The binder covers a largely helical surface of an XRE family transcriptional regulator from Alphaproteobacteria. Leucines, alanines and a tryptophan form a nonpolar patch there, bordered by arginines and a loop rich in aspartate and proline. The binder is a nanobody that meets it mainly through CDR2 and CDR3.

Target sequence: MSGRGRLAWNLRLLRGARGLSQETLAVDAGVAAPYLSGIERGVRNPTVDVLDRLAGALGVEIDALLRAPDADDTPPMPLRAGRKPGRPRTPKAGYTG

Starting nanobody: EVQLVESGGGLVQPGRSLTLSCAASGFTVRKNNVGWYRQAPGKQRELVALIVRYTPLYADSVKGRFTISRDNAKNSIYLQMNSLRPEDTALYYCAKTKKNYNFNNTSNVDYWGQGTQVTVSS

This is the structural model for those sequences.
Amino acid sequence: MSGRGRLAWNLRLLRGARGLSQETLAVDAGVAAPYLSGIERGVRNPTVDVLDRLAGALGVEIDALLRAPDADDTPPMPLRAGRKPGRPRTPKAGYTG
Amino acid sequence: EVQLVESGGGLVQPGRSLTLSCAASGFTVRKNNVGWYRQAPGKQRELVALIVRYTPLYADSVKGRFTISRDNAKNSIYLQMNSLRPEDTALYYCAKTKKNYNFNNTSNVDYWGQGTQVTVSS
């Protein structure tokens, strides 16, 4: 599994474990929600500084984001956008990632 | 039969330490999400610490003071509680949860232990 694959897998797992939407985690980590969604789809290559912020927001060490899944691990819950009916959403723009 | 048996609770002074133990049977702690919840008088049961695969997760109120660990050979988990405060007073439960679910929601807990009391008081 690639580094981006491991990151996507572990973020979905740990975010789901905390009961956080992608939008809430993005706010807590100071990144844009579409950028976090891209990380969890494996299509973004974030910096170490972004990984530090994500780990901090999840309350874990950075190595937890990159640990390889065991061969018998259950896949994380499906990705969700965290969208709520009828609300405007204002993700934090301009954060470096 | 799944069983979770807690031990190590007691009365301690603020600033002191305790270690809680939970012996599990009927499943392996290595392959399951296991951890600790607590219920203070008049409050809802809340997550304290959980091991998700190899990653410990902590409630914000205990991070830096409490350390969860696992001994796969003894099929047991532990909670090292340092710098105890009166607000840590609670009944502490060992728990096995469903995989890949929000663990702050206690309906996602499959099995509870009987609990061990921790009282932090002068």

All structures and binding changes described here are computed predictions, not measurements. Residues are numbered sequentially along each chain, without an antibody scheme. Each candidate makes one or two swaps in the template, the best nanobody so far, and is compared with it.

## Candidate 1: Y54H+F103M

In CDR2, Tyr54 lies against target Arg67 and Asp70 and hydrogen-bonds to the latter. In CDR3, Phe103 rests on target Ala17, their backbones sharing a hydrogen bond. Together the swaps are expected to enhance affinity, and both enter the template.

His54 keeps the Arg67 contact and Asp70 bond, while Met103 holds Ala17 as before. Binder Val52 gains contact with target Ala17, and binder Leu57 with target Leu14. CDR2 may settle closer to the helix, but neither swap can be credited alone.

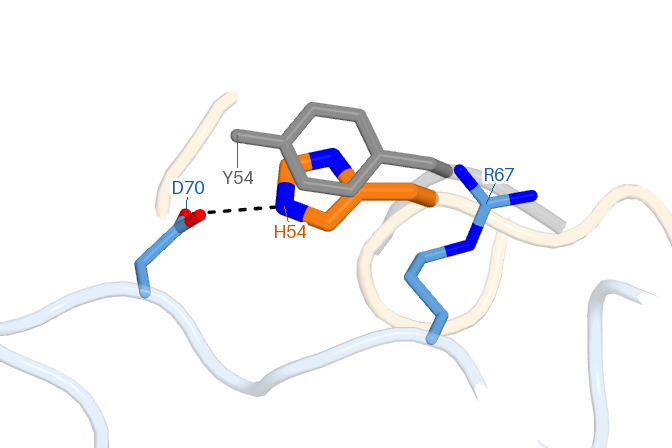
Y54H beside target Arg67 and Asp70, with the old side chain gray, the new one orange and target residues blue. Each close-up shows one of several predicted models, with close polar atoms joined by dashes; the description keeps to bonds found in a majority of the models.

## Candidate 2: H54K+L57Y

Binder His54 touches target Arg67 and bonds to Asp70, while Leu57, also in CDR2, sits on target Leu14. Predicted binding is sharply reduced. The nanobody cannot be placed reliably, so its contacts are unknown. Lysine might be repelled by Arg67, or tyrosine might crowd the helix.

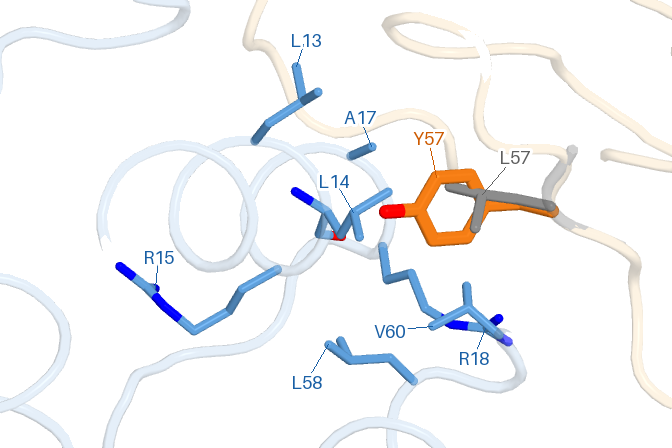
L57Y overlaid on the template's pose, near target Leu14, Ala17, Arg18 and Val60.

## Candidate 3: N100F

Asn100 in CDR3 only grazes target Leu13, Pro75, Pro76 and Met77. With phenylalanine, predicted binding is essentially unchanged, and the template keeps asparagine. The ring does settle against Leu13, but this added nonpolar contact apparently brings no net benefit.

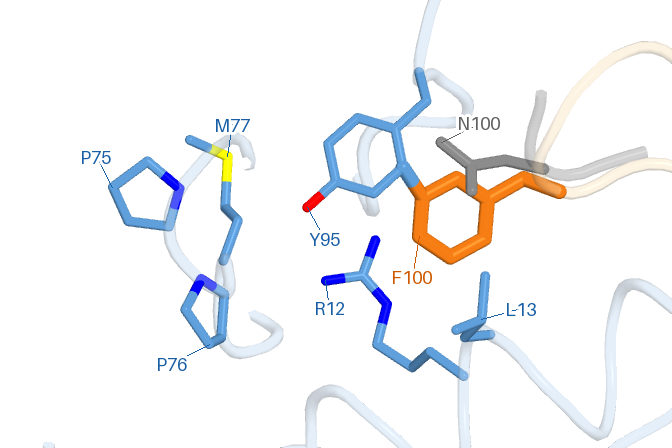
N100F among target Leu13, Pro75, Pro76 and Met77.

## Candidate 4: L57V

This swap shortens the binder side chain resting on target Leu14. It is expected to reduce affinity greatly. No dependable bound structure emerges, though a plausible explanation is that valine cannot reach far enough to fill leucine's space.

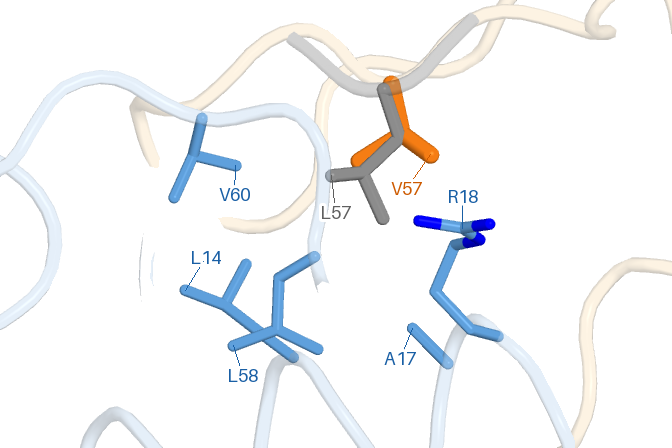
L57V facing target Leu14, Ala17, Arg18 and Val60.

## Candidate 5: L57F

An aromatic ring replaces the same binder leucine over target Leu14. Predicted binding is reduced, so leucine stays. Phe57 touches target Arg18 and Val60 as well as Leu14, suggesting that shape matters more here than the extent of contact.

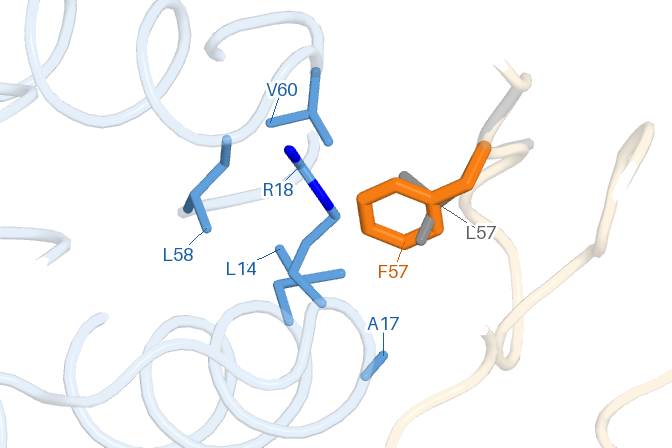
L57F near target Leu14, Arg18 and Val60, with the template overlaid on the new pose.

## Candidate 6: T55Y

Thr55 in CDR2 nestles among target Leu14, Val60 and Ala64. Tyrosine here is predicted to destabilize the complex severely. The modelled placement is too uncertain to show contacts, but the large ring probably does not fit this recess.

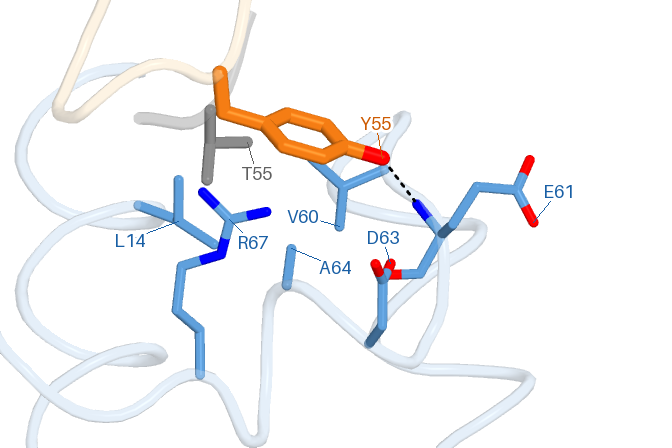
T55Y with target Leu14, Val60, Ala64 and Arg67.

## Candidate 7: N102V

Asn102 in CDR3 lies against target Gly19, just past the end of a helix. The swap is expected to reduce affinity and is not kept. Val102 still touches Gly19, so the contacts do not explain the loss.

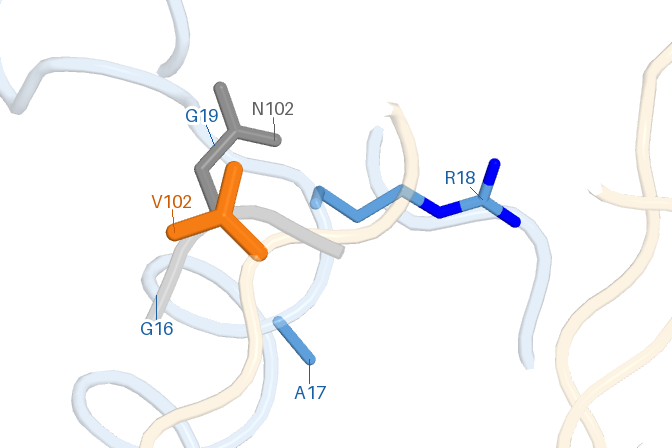
N102V alongside the target stretch from Gly16 to Gly19.

## Candidate 8: R53Q

Arg53 in CDR2 leans on target Trp9 and Leu13 and forms salt bridges with Asp70 and Asp73. Predicted binding is greatly improved with glutamine, which joins the template.

Gln53 gives up the salt bridges but hydrogen-bonds to target Trp9 and the Thr74 backbone, while touching Leu13 and Asp73. Binder His54 adds hydrogen bonds to target Arg67 and Asp73. Binder Leu57 reaches target Arg18, although binder Thr55 leaves target Ala64. The shorter, neutral amide seems to fit better between helix and loop, letting the neighboring histidine engage more fully.

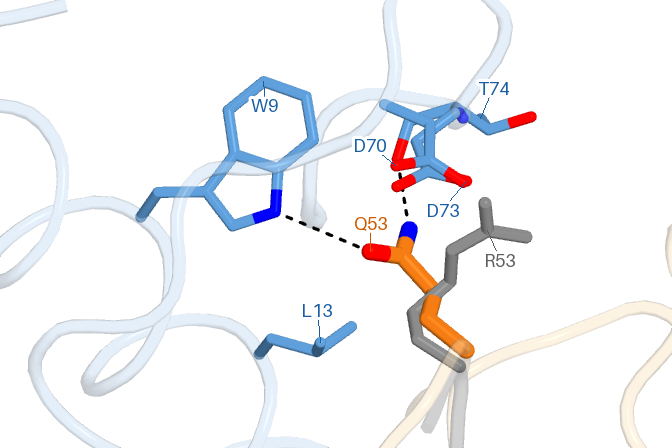
R53Q surrounded by target Trp9, Leu13, Asp70, Asp73 and Thr74.

## Candidate 9: V52A+H54I

Binder Val52 covers target Leu13 and Ala17, and binder His54 now bonds to target Arg67, Asp70 and Asp73. A large reduction in affinity is expected for this pair, and no trustworthy binding arrangement is found. Alanine offers less nonpolar surface and isoleucine's side chain cannot hydrogen-bond, so either or both could be responsible.

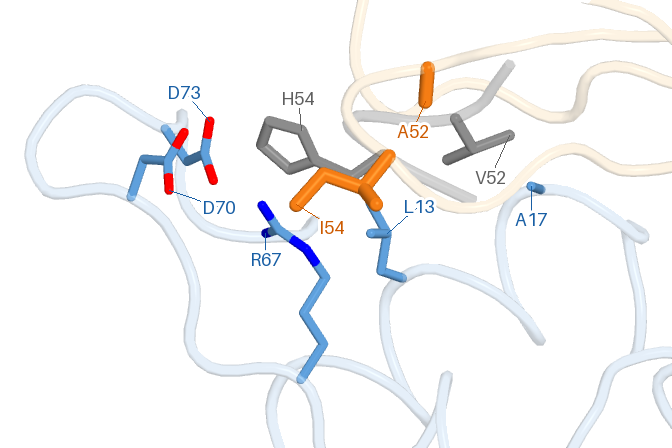
V52A+H54I overlaid on the template's pose, with target Leu13, Ala17, Arg67, Asp70 and Asp73.

## Candidate 10: T55V

Binder Thr55, resting on target Leu14, trades its hydroxyl for a methyl group. This is predicted to destabilize the complex strongly.

Val55 still meets Leu14, and binder Met103 gains target Arg18. However, binder His54 loses its bonds to target Arg67 and Asp73, and binder Asn100 parts from target Leu13. Since the two side chains are similar in size, the hydroxyl may help hold CDR2 in shape.

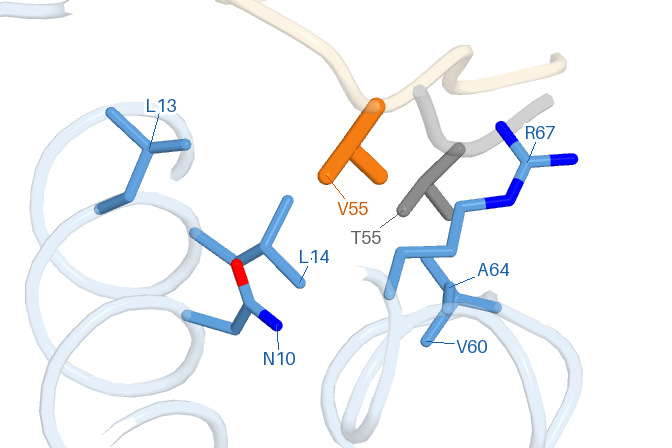
T55V near target Leu13, Leu14, Val60 and Arg67.

## Candidate 11: L57F

Phenylalanine is tried on the Gln53 template, where binder Leu57 touches both target Leu14 and Arg18. Predicted binding is greatly reduced.

The ring adds target Ala17 and Val60, while binder Lys99 gains target Thr74 and binder Met103 gains Arg18. Meanwhile, backbone hydrogen bonds from binder Tyr58 to target Arg18 and from binder Asn102 to target Gly16 disappear, as does binder Asn100's contact with target Leu13. The extra bulk probably shifts how the nanobody sits.

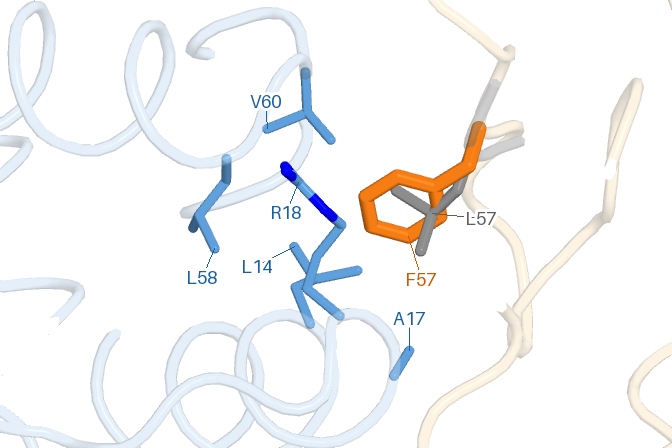
L57F with target Leu14, Ala17, Arg18, Leu58 and Val60.

## Candidate 12: Y101T

Tyr101 in CDR3 presses against target Gly16 and Met77. Threonine is predicted to stabilize the complex and is carried forward.

Thr101 only brushes target Gly16 and Ala17. Binder Lys99 now touches and hydrogen-bonds to target Thr74, and binder Asn100 leaves target Leu13 and bonds to the Pro75 backbone. The backbone bond between binder Asn102 and target Gly16 is lost. Removing the ring may free CDR3 to engage the target's loop.

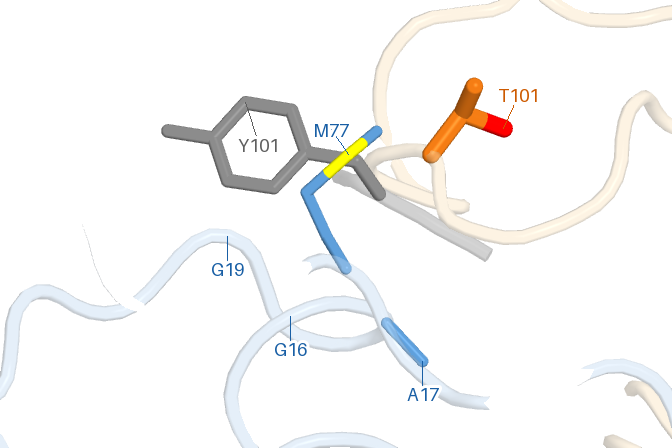
Y101T beside target Gly16, Ala17, Gly19 and Met77.

## Candidate 13: N102P

Proline replaces binder Asn102 where it meets target Gly19. Little change in affinity is expected, and the template stands. Pro102 keeps the contact, which suggests that asparagine's amide is dispensable here.

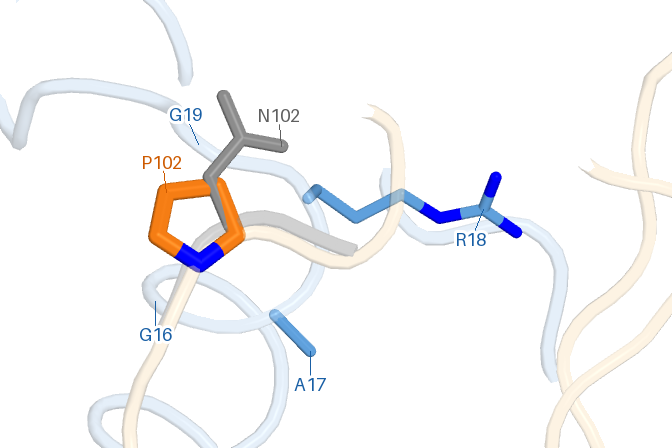
N102P next to target Gly16, Ala17, Arg18 and Gly19.

## Candidate 14: Q53Y+H54E

Binder Gln53 bonds to target Trp9 and Thr74, and binder His54 to target Arg67, Asp70 and Asp73. Replacing both is expected to reduce affinity steeply.

Tyr53 lies against target Trp9, Leu13 and Asp73 without glutamine's hydrogen bonds. Glu54 touches Arg67 but brings its negative charge near Asp70. Binder Lys99 and Asn100 also lose their bonds to the target's loop. The missing hydrogen bonds are a likely cause, though the two swaps' effects cannot be separated.

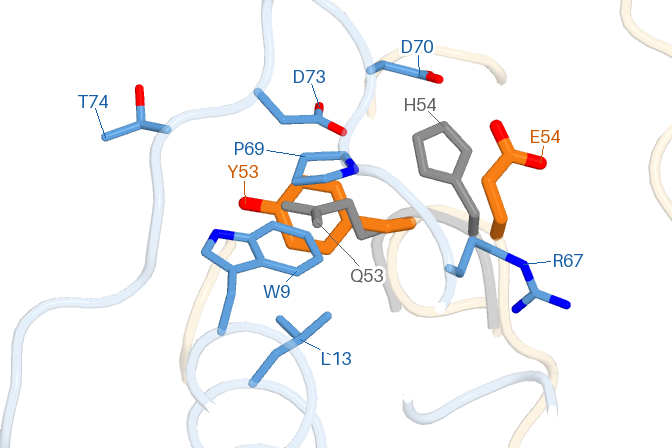
Q53Y+H54E with target Trp9, Leu13, Arg67, Asp70, Asp73 and Thr74.

## Candidate 15: H54D

Aspartate takes the place of the binder histidine that bridges target Arg67, Asp70 and Asp73. Predicted binding stays about level, and histidine is retained.

Asp54 forms a salt bridge with Arg67 but sits near the like-charged Asp70. Binder Gln53 gains a backbone bond to Arg67, while binder Val52 loses target Ala17. The gains and losses may roughly cancel.

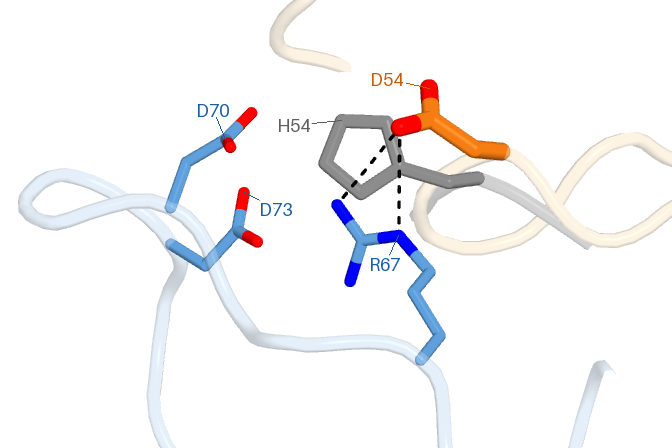
H54D among target Arg67, Asp70 and Asp73.

## Candidate 16: N102H

Binder Asn102, still against target Gly19, becomes histidine. The complex is predicted to be about as stable as before, so the swap is not adopted. His102 keeps that contact and adds a hydrogen bond to the target Ala17 backbone, which may merely replace one with water.

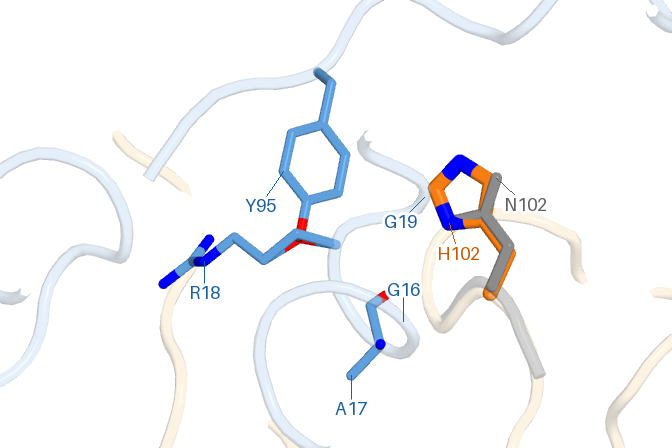
N102H near target Ala17, Gly19 and Tyr95.

## Candidate 17: M103V

Binder Met103 lies over target Ala17 and Arg18, with a backbone bond to Ala17. Valine leaves predicted binding much the same, and methionine stays.

Val103 preserves both interactions with Ala17 but not the Arg18 contact. Binder Leu57 also slips off target Leu14, and framework Lys63 no longer rests against target Gly59. The backbone bond, seen with phenylalanine, methionine and valine alike, may matter more than the side chain.

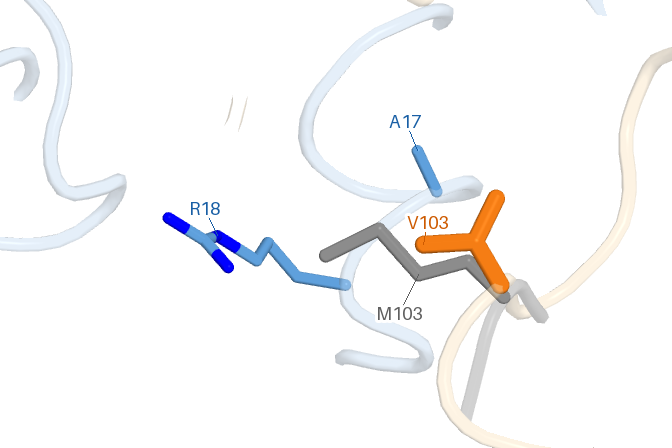
M103V beside target Ala17 and Arg18.

## The resulting design

The best design is candidate 12, which carries R53Q+Y54H+Y101T+F103M. Its predicted binding is greatly improved over the start, and its interface is modelled with confidence.

Final nanobody: EVQLVESGGGLVQPGRSLTLSCAASGFTVRKNNVGWYRQAPGKQRELVALIVQHTPLYADSVKGRFTISRDNAKNSIYLQMNSLRPEDTALYYCAKTKKNTNMNNTSNVDYWGQGTQVTVSS

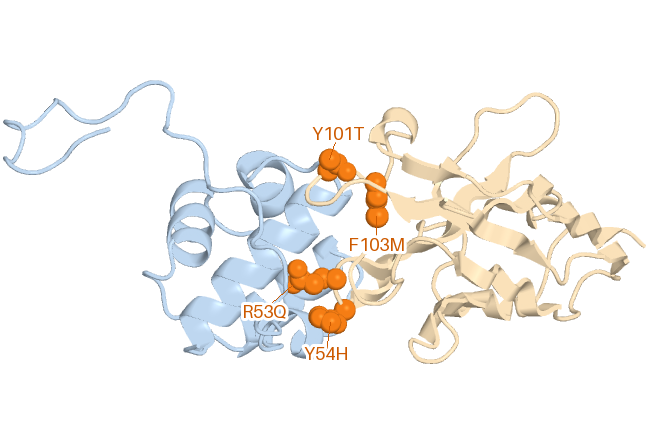
The whole final complex, with the target pale blue, the binder pale orange and side chains that differ from the start as orange spheres.

## What this target wants

The predictions favor a closely fitted CDR2. Binder Val52, Thr55 and Leu57 cover the patch formed by target Leu13, Leu14, Ala17 and Val60. Position 55 prefers threonine even over valine, and position 57 prefers leucine to shorter or aromatic side chains. At binder position 53, glutamine bonding to target Trp9 and Thr74 is strongly favored over salt-bridging arginine. Position 54 suits a compact polar residue, histidine or aspartate, that can engage target Arg67.

In CDR3, the predictions favor threonine over tyrosine at 101, with binder Lys99 and Asn100 bonding to target Thr74 and Pro75, and the backbone of binder residue 103 paired with target Ala17. Binder positions 100, 102 and 103 tolerate some variety, though valine at 102 is disfavored on the template where it is tried.

The changes to avoid, by these predictions, are aromatic rings or valine at 55 and 57, and paired swaps that strip packing or hydrogen-bonding groups from positions 52 to 54.